User: How does a small helical protein grip a surface that mixes exposed aromatic and aliphatic side chains with charged ones? The target is the urease accessory protein UreE from Myroides, possibly a single domain of it, and the binder has 70 residues.

Target: MIITKALRNDITALDNSEVDVLSIEWFQTQKRIQRLRTASGREVAIKFMDKGQELRHGDVLVDDETGMVVVRVLPCDSIVVQFDDLLNLGLVAYEVGNKHLALFVKENKLLMPFERPIYLWLQQQGYAPSVQSEVLLHKLNANVDPSHNKRFSFQMSKTIMSIK

Starting binder: QDFREVLRYLWRRYMDDDEEYDEEDDDENYYRLRHRLRRRLSSSRDPRERRRLREHLERLEELWLRHQQQ

Structure prediction before any mutation:
Amino acid sequence: MIITKALRNDITALDNSEVDVLSIEWFQTQKRIQRLRTASGREVAIKFMDKGQELRHGDVLVDDETGMVVVRVLPCDSIVVQFDDLLNLGLVAYEVGNKHLALFVKENKLLMPFERPIYLWLQQQGYAPSVQSEVLLHKLNANVDPSHNKRFSFQMSKTIMSIK
Amino acid sequence: QDFREVLRYLWRRYMDDDEEYDEEDDDENYYRLRHRLRRRLSSSRDPRERRRLREHLERLEELWLRHQQQ
């Protein structure tokens, strides 16, 4: 089947055992054209044509007489760094961003897919990183093509510049 | 050594024929290949295979991080 957009987002649908789950990795969420397979074996062709479209955790892709298909983003081993002030969070995000690595934000934490050299570097800098199984959802896209994540990149720039 | 050359070599060696290499997305190719190698390493009981997989993973990760910093 061909999917050109999600019908809606409903994270609670993943609690229903009768739902057919489309499991994806965090790095597959922004891929606009891909072929995937649900837990029940249904083939799904993603064909997102609008800029900024992505698969999100809890997206309902199908809801009809054939059943319901819901997206699940799989957890992965992730580096987690917790901060008690915004400046240190910003400094680490800047340093990791300069390495062109994927970064995610959750509350006062930065998360990134586990890379042993990055974990060791953070430890050496004194940031006390941990490794946790995490669902990586809120990616920081500040240096990505504005057409894909224009809204988020714009908001980050204004927030940083207006802090006085 | 060129990151993309190593990425393509290991892709041909470890990925299934129906897995499509995306010429325009180095990040995704890296993450898919790394995931495959880590899975094979975790399930392998052959010491020679485990050593080879570990060596390939370490090289791929090193080249990736270097490539990202350019």

Model: It has to cover greasy groups while giving partners to the polar groups it shields from water. The starting binder's second helix faces the target's Trp26, Phe27, Lys31 and Glu115, and its third faces Lys99 to Leu101, Pro117 and Ile118. All structures and all verdicts on binding here are computed, not measured.

User: If the binder carried Tyr31→Leu, would binding suffer?

Model: Yes, it is predicted to suffer badly. Tyr31, in the second helix, rests against the target's Trp26 and Phe27, and with leucine no reliable bound structure emerges. This aromatic patch probably needs a broad ring that leucine cannot supply. The starting design remains the running best.

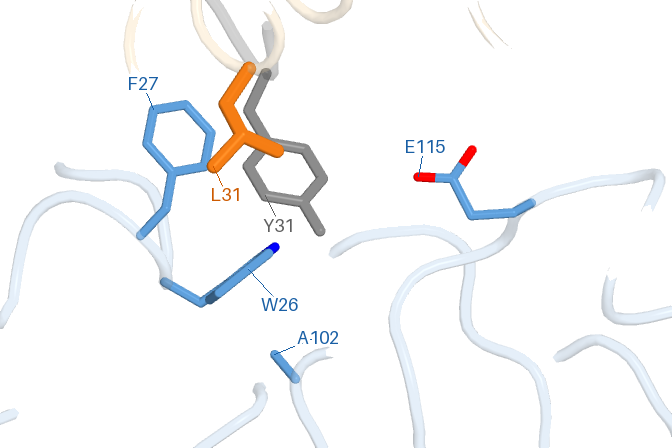
Tyr31→Leu near the target's Trp26 and Phe27, with the old side chain gray, the new one orange and target residues blue. Throughout, dashed lines are the polar contacts of just the one model drawn; only those that persist from model to model count as bonds in the text.

User: Is the mutant with Leu65→Phe and Gln68→Lys a weaker or stronger partner?

Model: Much stronger, the predictions suggest. Both positions are in the third helix. Leu65 touches the target's Leu101, Pro117 and Ile118, while phenylalanine keeps the latter two and reaches Trp121. Lys68 retains glutamine's hydrogen bond to the target's His100 backbone and adds packing on Leu101. Fuller hydrophobic coverage may explain the gain, though neither mutation can be credited alone. Both enter the running best.

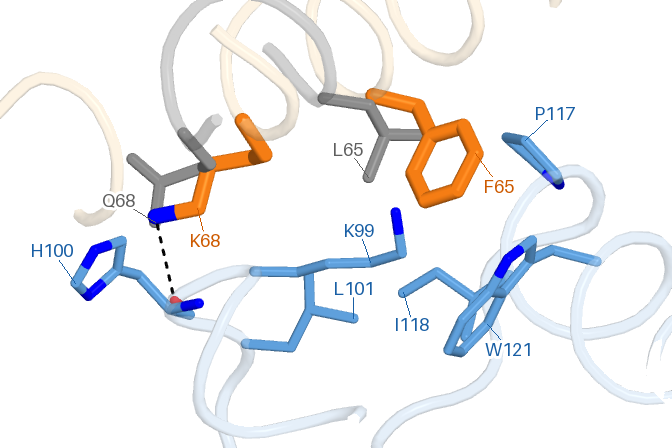
Leu65→Phe and Gln68→Lys with the target's His100, Leu101, Pro117, Ile118 and Trp121.

User: True or false: Arg34→Ile would boost affinity.

Model: False; predicted affinity stays about level. From the second helix, Arg34 hydrogen-bonds to the target's Phe114 backbone and forms a salt bridge with Glu115, which isoleucine only grazes. Those polar bonds may barely repay the cost of shedding water. Arg34 stays.

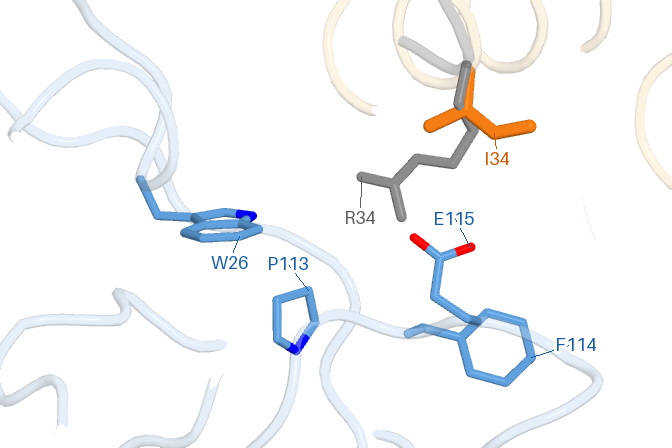
Arg34→Ile beside the target's Phe114 and Glu115.

User: Would Phe65→Ile be worth keeping?

Model: No, predicted binding declines sharply. Isoleucine still touches the target's Pro117 and Ile118 and picks up Leu101 and Glu115, but loses Trp121. The original leucine also misses Trp121, so a ring long enough to reach it seems valuable. Phe65 stays.

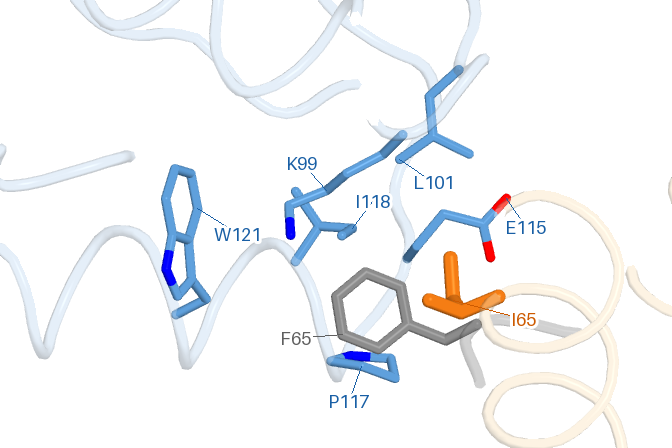
Phe65→Ile among the target's Leu101, Pro117, Ile118 and Trp121.

User: Any binding benefit from Leu57→Ile?

Model: Yes, a predicted benefit. Neither side chain at this third-helix position makes lasting contact with the target, and the binder's Arg38 even loses its bonds to the target's Phe114 and Glu115. The contacts do not explain the gain. Ile57 joins the running best.

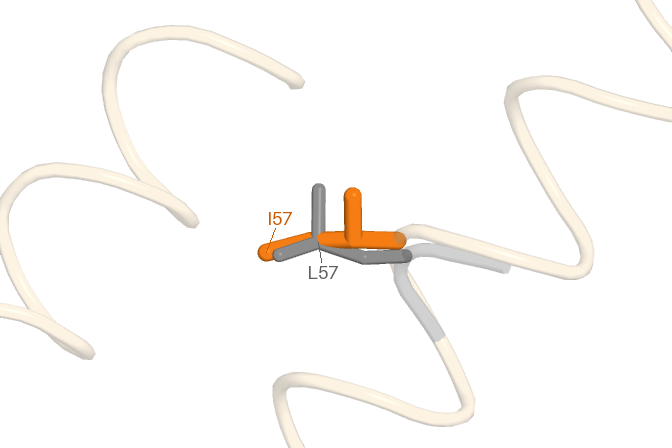
Leu57→Ile, with no target residue close enough to be drawn.

User: Would binding suffer with Trp64→Tyr and Lys68→Ile together?

Model: Yes, severely, according to the prediction. Trp64, in the third helix, lies against the target's Leu101, Glu115 and Ile118, whereas tyrosine finds no stable contact. Ile68 packs along the target's Lys99 to Leu101 but cannot donate lysine's hydrogen bond to the His100 backbone. The binder also shifts position. Either mutation could be responsible, and neither is kept.

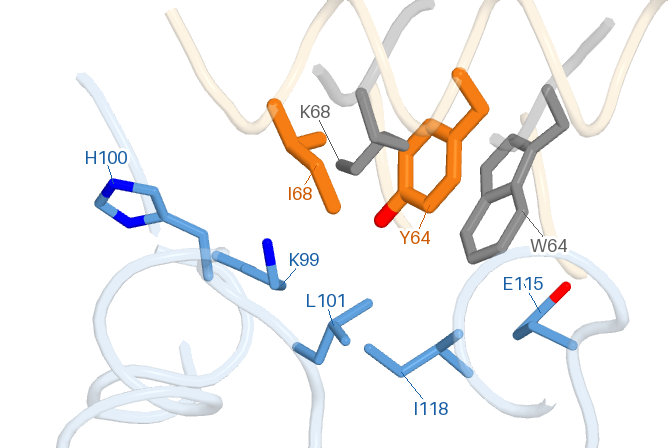
Trp64→Tyr and Lys68→Ile near the target's Lys99, His100, Leu101, Glu115 and Ile118.

User: Does Tyr30→Asp make a weaker or stronger partner?

Model: Far weaker, the modelling indicates. Tyr30, in the second helix, packs against the target's Glu115 and hydrogen-bonds to it. With aspartate, the complex cannot be placed with confidence. Swapping a donor for a short, negative side chain beside a carboxylate is a likely cause. The mutation is dropped.

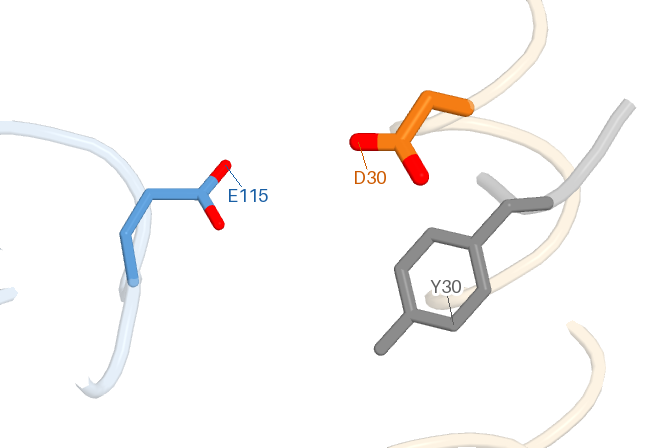
Tyr30→Asp beside the target's Glu115.

User: True or false: Glu61→Met with Lys68→Val would raise affinity.

Model: False; computed affinity falls steeply. In the third helix, methionine keeps Glu61's packing on the target's Pro117 and removes a negative charge near Glu115, which sounds helpful. Valine, however, only brushes the target's Lys99 to Leu101 and loses the His100 backbone bond. The blame cannot be divided, and both are discarded.

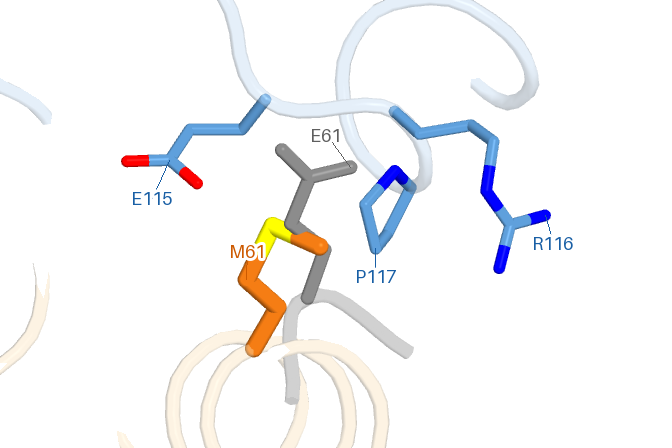
Glu61→Met near the target's Glu115, Arg116 and Pro117.

User: If Trp64→His were adopted, would it be worth keeping?

Model: Yes, predicted binding improves. Histidine gives up tryptophan's packing on the target's Leu101 and Ile118 and only skims Glu115. Meanwhile, the binder's Glu61 gains a hydrogen bond to the target's Arg116 backbone, and Arg38 pairs with the target's Asp77, although Arg34 loses its salt bridge. The smaller ring may let its neighbours settle better. His64 is carried forward.

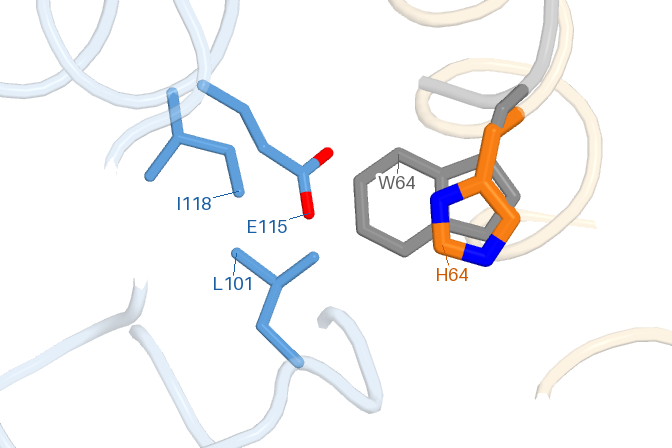
Trp64→His with the target's Leu101, Glu115 and Ile118.

User: Is there any benefit from Arg32→Ala?

Model: No benefit and no harm are predicted. Arg32, in the second helix, leans on the target's Phe27 but brings a positive charge close to the target's Lys31. Alanine gives up most of the packing along with the repulsion, and the effects may cancel. The running best is unchanged.

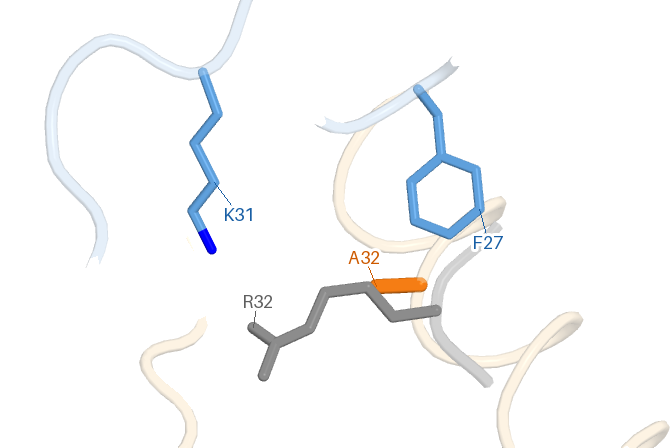
Arg32→Ala near the target's Phe27 and Lys31.

User: Would Glu61→Ile hurt binding?

Model: Yes, a large loss is predicted. Isoleucine still packs on the target's Glu115 and Pro117, but it cannot accept glutamate's hydrogen bond from the Arg116 backbone. That suggests the polar tip matters beyond filling space. Glu61 stays.

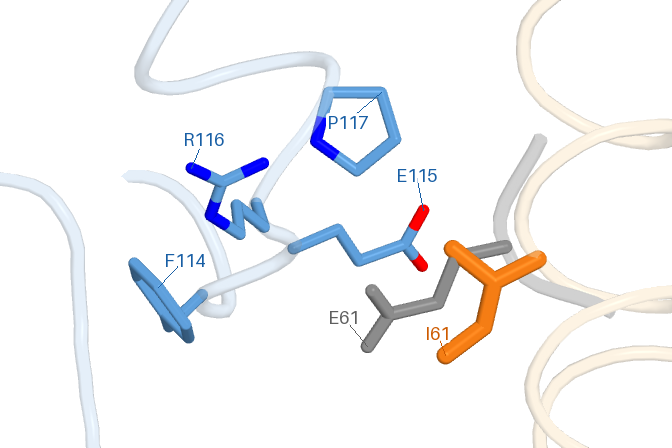
Glu61→Ile against the target's Glu115, Arg116 and Pro117.

User: Is the Tyr30→His mutant weaker or stronger?

Model: Stronger, by prediction. Like tyrosine, histidine packs on the target's Glu115 and hydrogen-bonds to it, and now the binder's His64 bonds to that glutamate too. A compact donor ring may leave room for this shared grip, while aspartate offers no donor. His30 enters the running best.

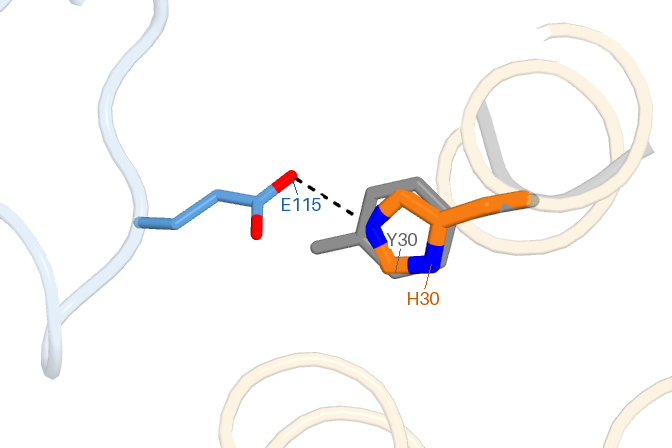
Tyr30→His beside the target's Glu115.

User: True or false: Glu61→Phe would strengthen binding.

Model: False; predicted affinity drops heavily. Glutamate fits against the target's Glu115 and Pro117 and bonds to the Arg116 backbone, while phenylalanine yields no trustworthy bound arrangement. Like methionine and isoleucine, it lacks the carboxylate, and its bulk may add crowding. It is not kept.

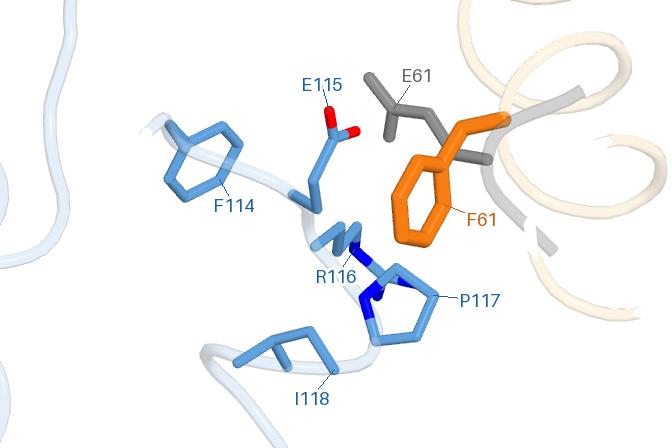
Glu61→Phe near the target's Glu115, Arg116 and Pro117.

User: Would Asp27→Glu with Glu28→Tyr be worth adopting?

Model: Not especially; predicted binding barely changes. Both lie in the second helix, where position 27 makes no persistent target contact either way. Tyr28 trades glutamate's salt bridge with the target's Lys31 for packing on Phe27, while still touching the lysine. The binder's Asp22 picks up a salt bridge to that lysine, perhaps compensating. Neither mutation is retained.

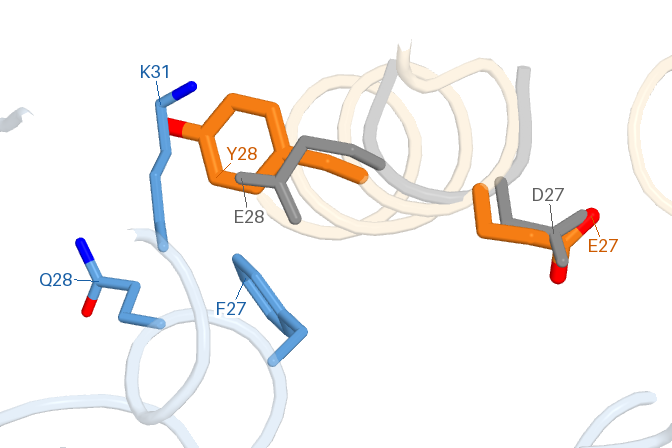
Asp27→Glu and Glu28→Tyr near the target's Phe27 and Lys31.

User: Any benefit from His64→Lys with Lys68→Gln?

Model: None. The pair is a serious predicted liability. Lys64 forms a salt bridge with the target's Glu115, but the binder's His30 loses its hold on that residue. Gln68 keeps the bond to the target's His100 backbone yet loses the packing on His100 and Leu101. Either loss could outweigh the new charge pair, and both mutations are dropped.

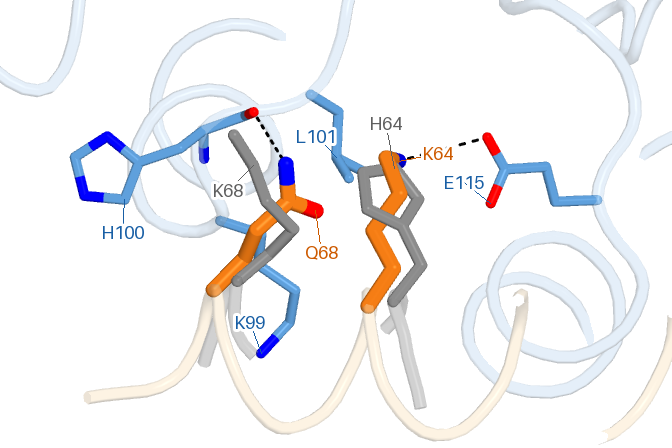
His64→Lys and Lys68→Gln with the target's His100, Leu101 and Glu115.

User: With His30 and His64 in place, would binding suffer from Arg34→Ile?

Model: No, it is again expected to hold steady. Isoleucine loses arginine's contacts with the target's Phe114 and Glu115, but the binder's Arg38 takes over the Phe114 backbone bond, which may cushion the loss. The running best keeps Arg34.

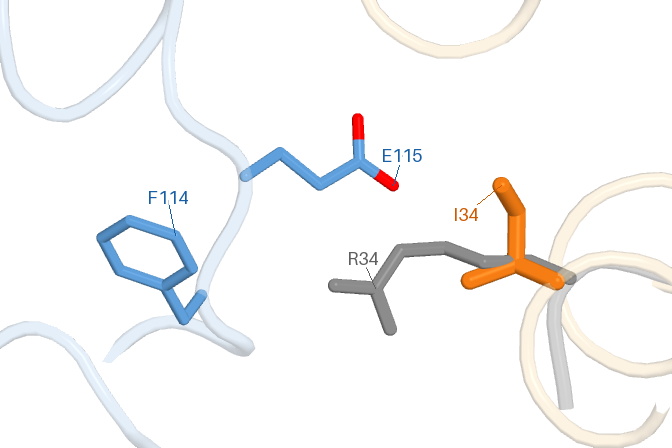
Arg34→Ile near the target's Phe114 and Glu115.

User: Does Glu62→Arg give a weaker or stronger partner?

Model: Apparently neither, in the predictions. Both side chains at this third-helix position only graze the target's Pro117, so the charge is probably too peripheral to matter. Glu62 stays.

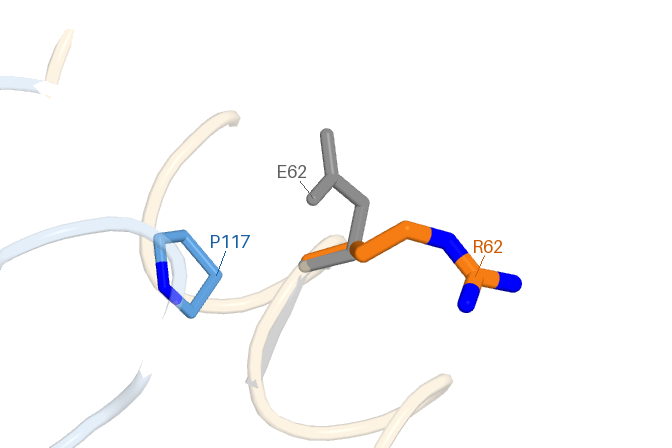
Glu62→Arg near the target's Pro117.

User: True or false: Lys68→Trp would boost affinity.

Model: False; modelled affinity stays roughly level. Tryptophan gives up lysine's bond to the target's His100 backbone, bonds to the Val96 backbone instead, and packs on Val96, Leu101, Ile118 and Trp121. It seems to be a different but comparable way to combine a backbone bond with packing. Lys68 is retained.

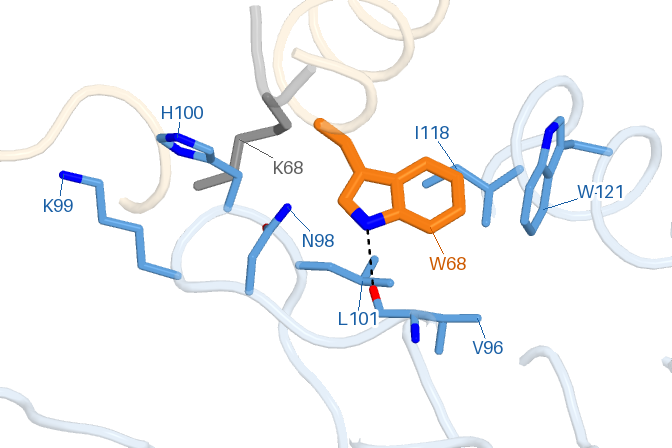
Lys68→Trp among the target's Val96, His100, Leu101, Ile118 and Trp121.

User: Which design comes out best overall?

Model: The one carrying Tyr30→His, Leu57→Ile, Trp64→His, Leu65→Phe and Gln68→Lys. It is predicted to bind far better than the start, with a confidently modelled interface.

Final binder: QDFREVLRYLWRRYMDDDEEYDEEDDDENHYRLRHRLRRRLSSSRDPRERRRLREHIERLEELHFRHKQQ

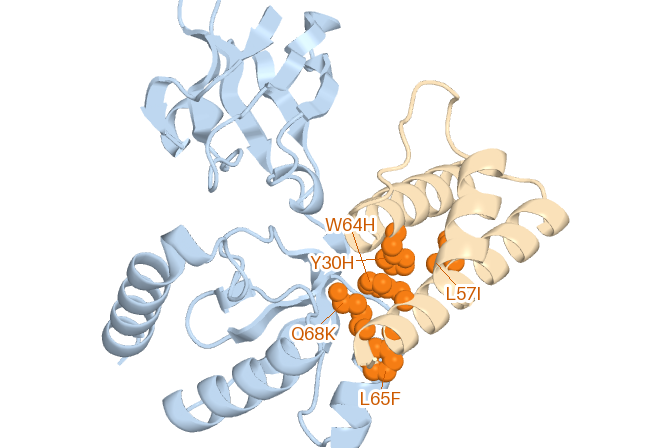
The whole final complex, with the target pale blue, the binder pale orange and side chains that differ from the start as orange spheres.

User: What does this target want from a binder?

Model: The predictions favor aromatic rings on both hydrophobic patches: the binder's Tyr31 on the target's Trp26 and Phe27, and Phe65 on the target's Pro117, Ile118 and Trp121. Between them, they favor histidines at binder positions 30 and 64 bonding to the target's Glu115, with Glu61 accepting a bond from the target's Arg116 backbone. Binder position 68 appears to need a long side chain that both packs on the target's Leu101 and donates to nearby backbone, as lysine and tryptophan do. Ile57 is favored for reasons the contacts leave open, while binder positions 27, 28, 32, 34 and 62 tolerate the changes tried.

The predictions argue against swapping the rings at binder positions 31 and 65 for aliphatic side chains, placing aspartate at 30, or making 61 hydrophobic. Isoleucine, valine and glutamine at 68 also look unfavorable, though each comes paired with another mutation.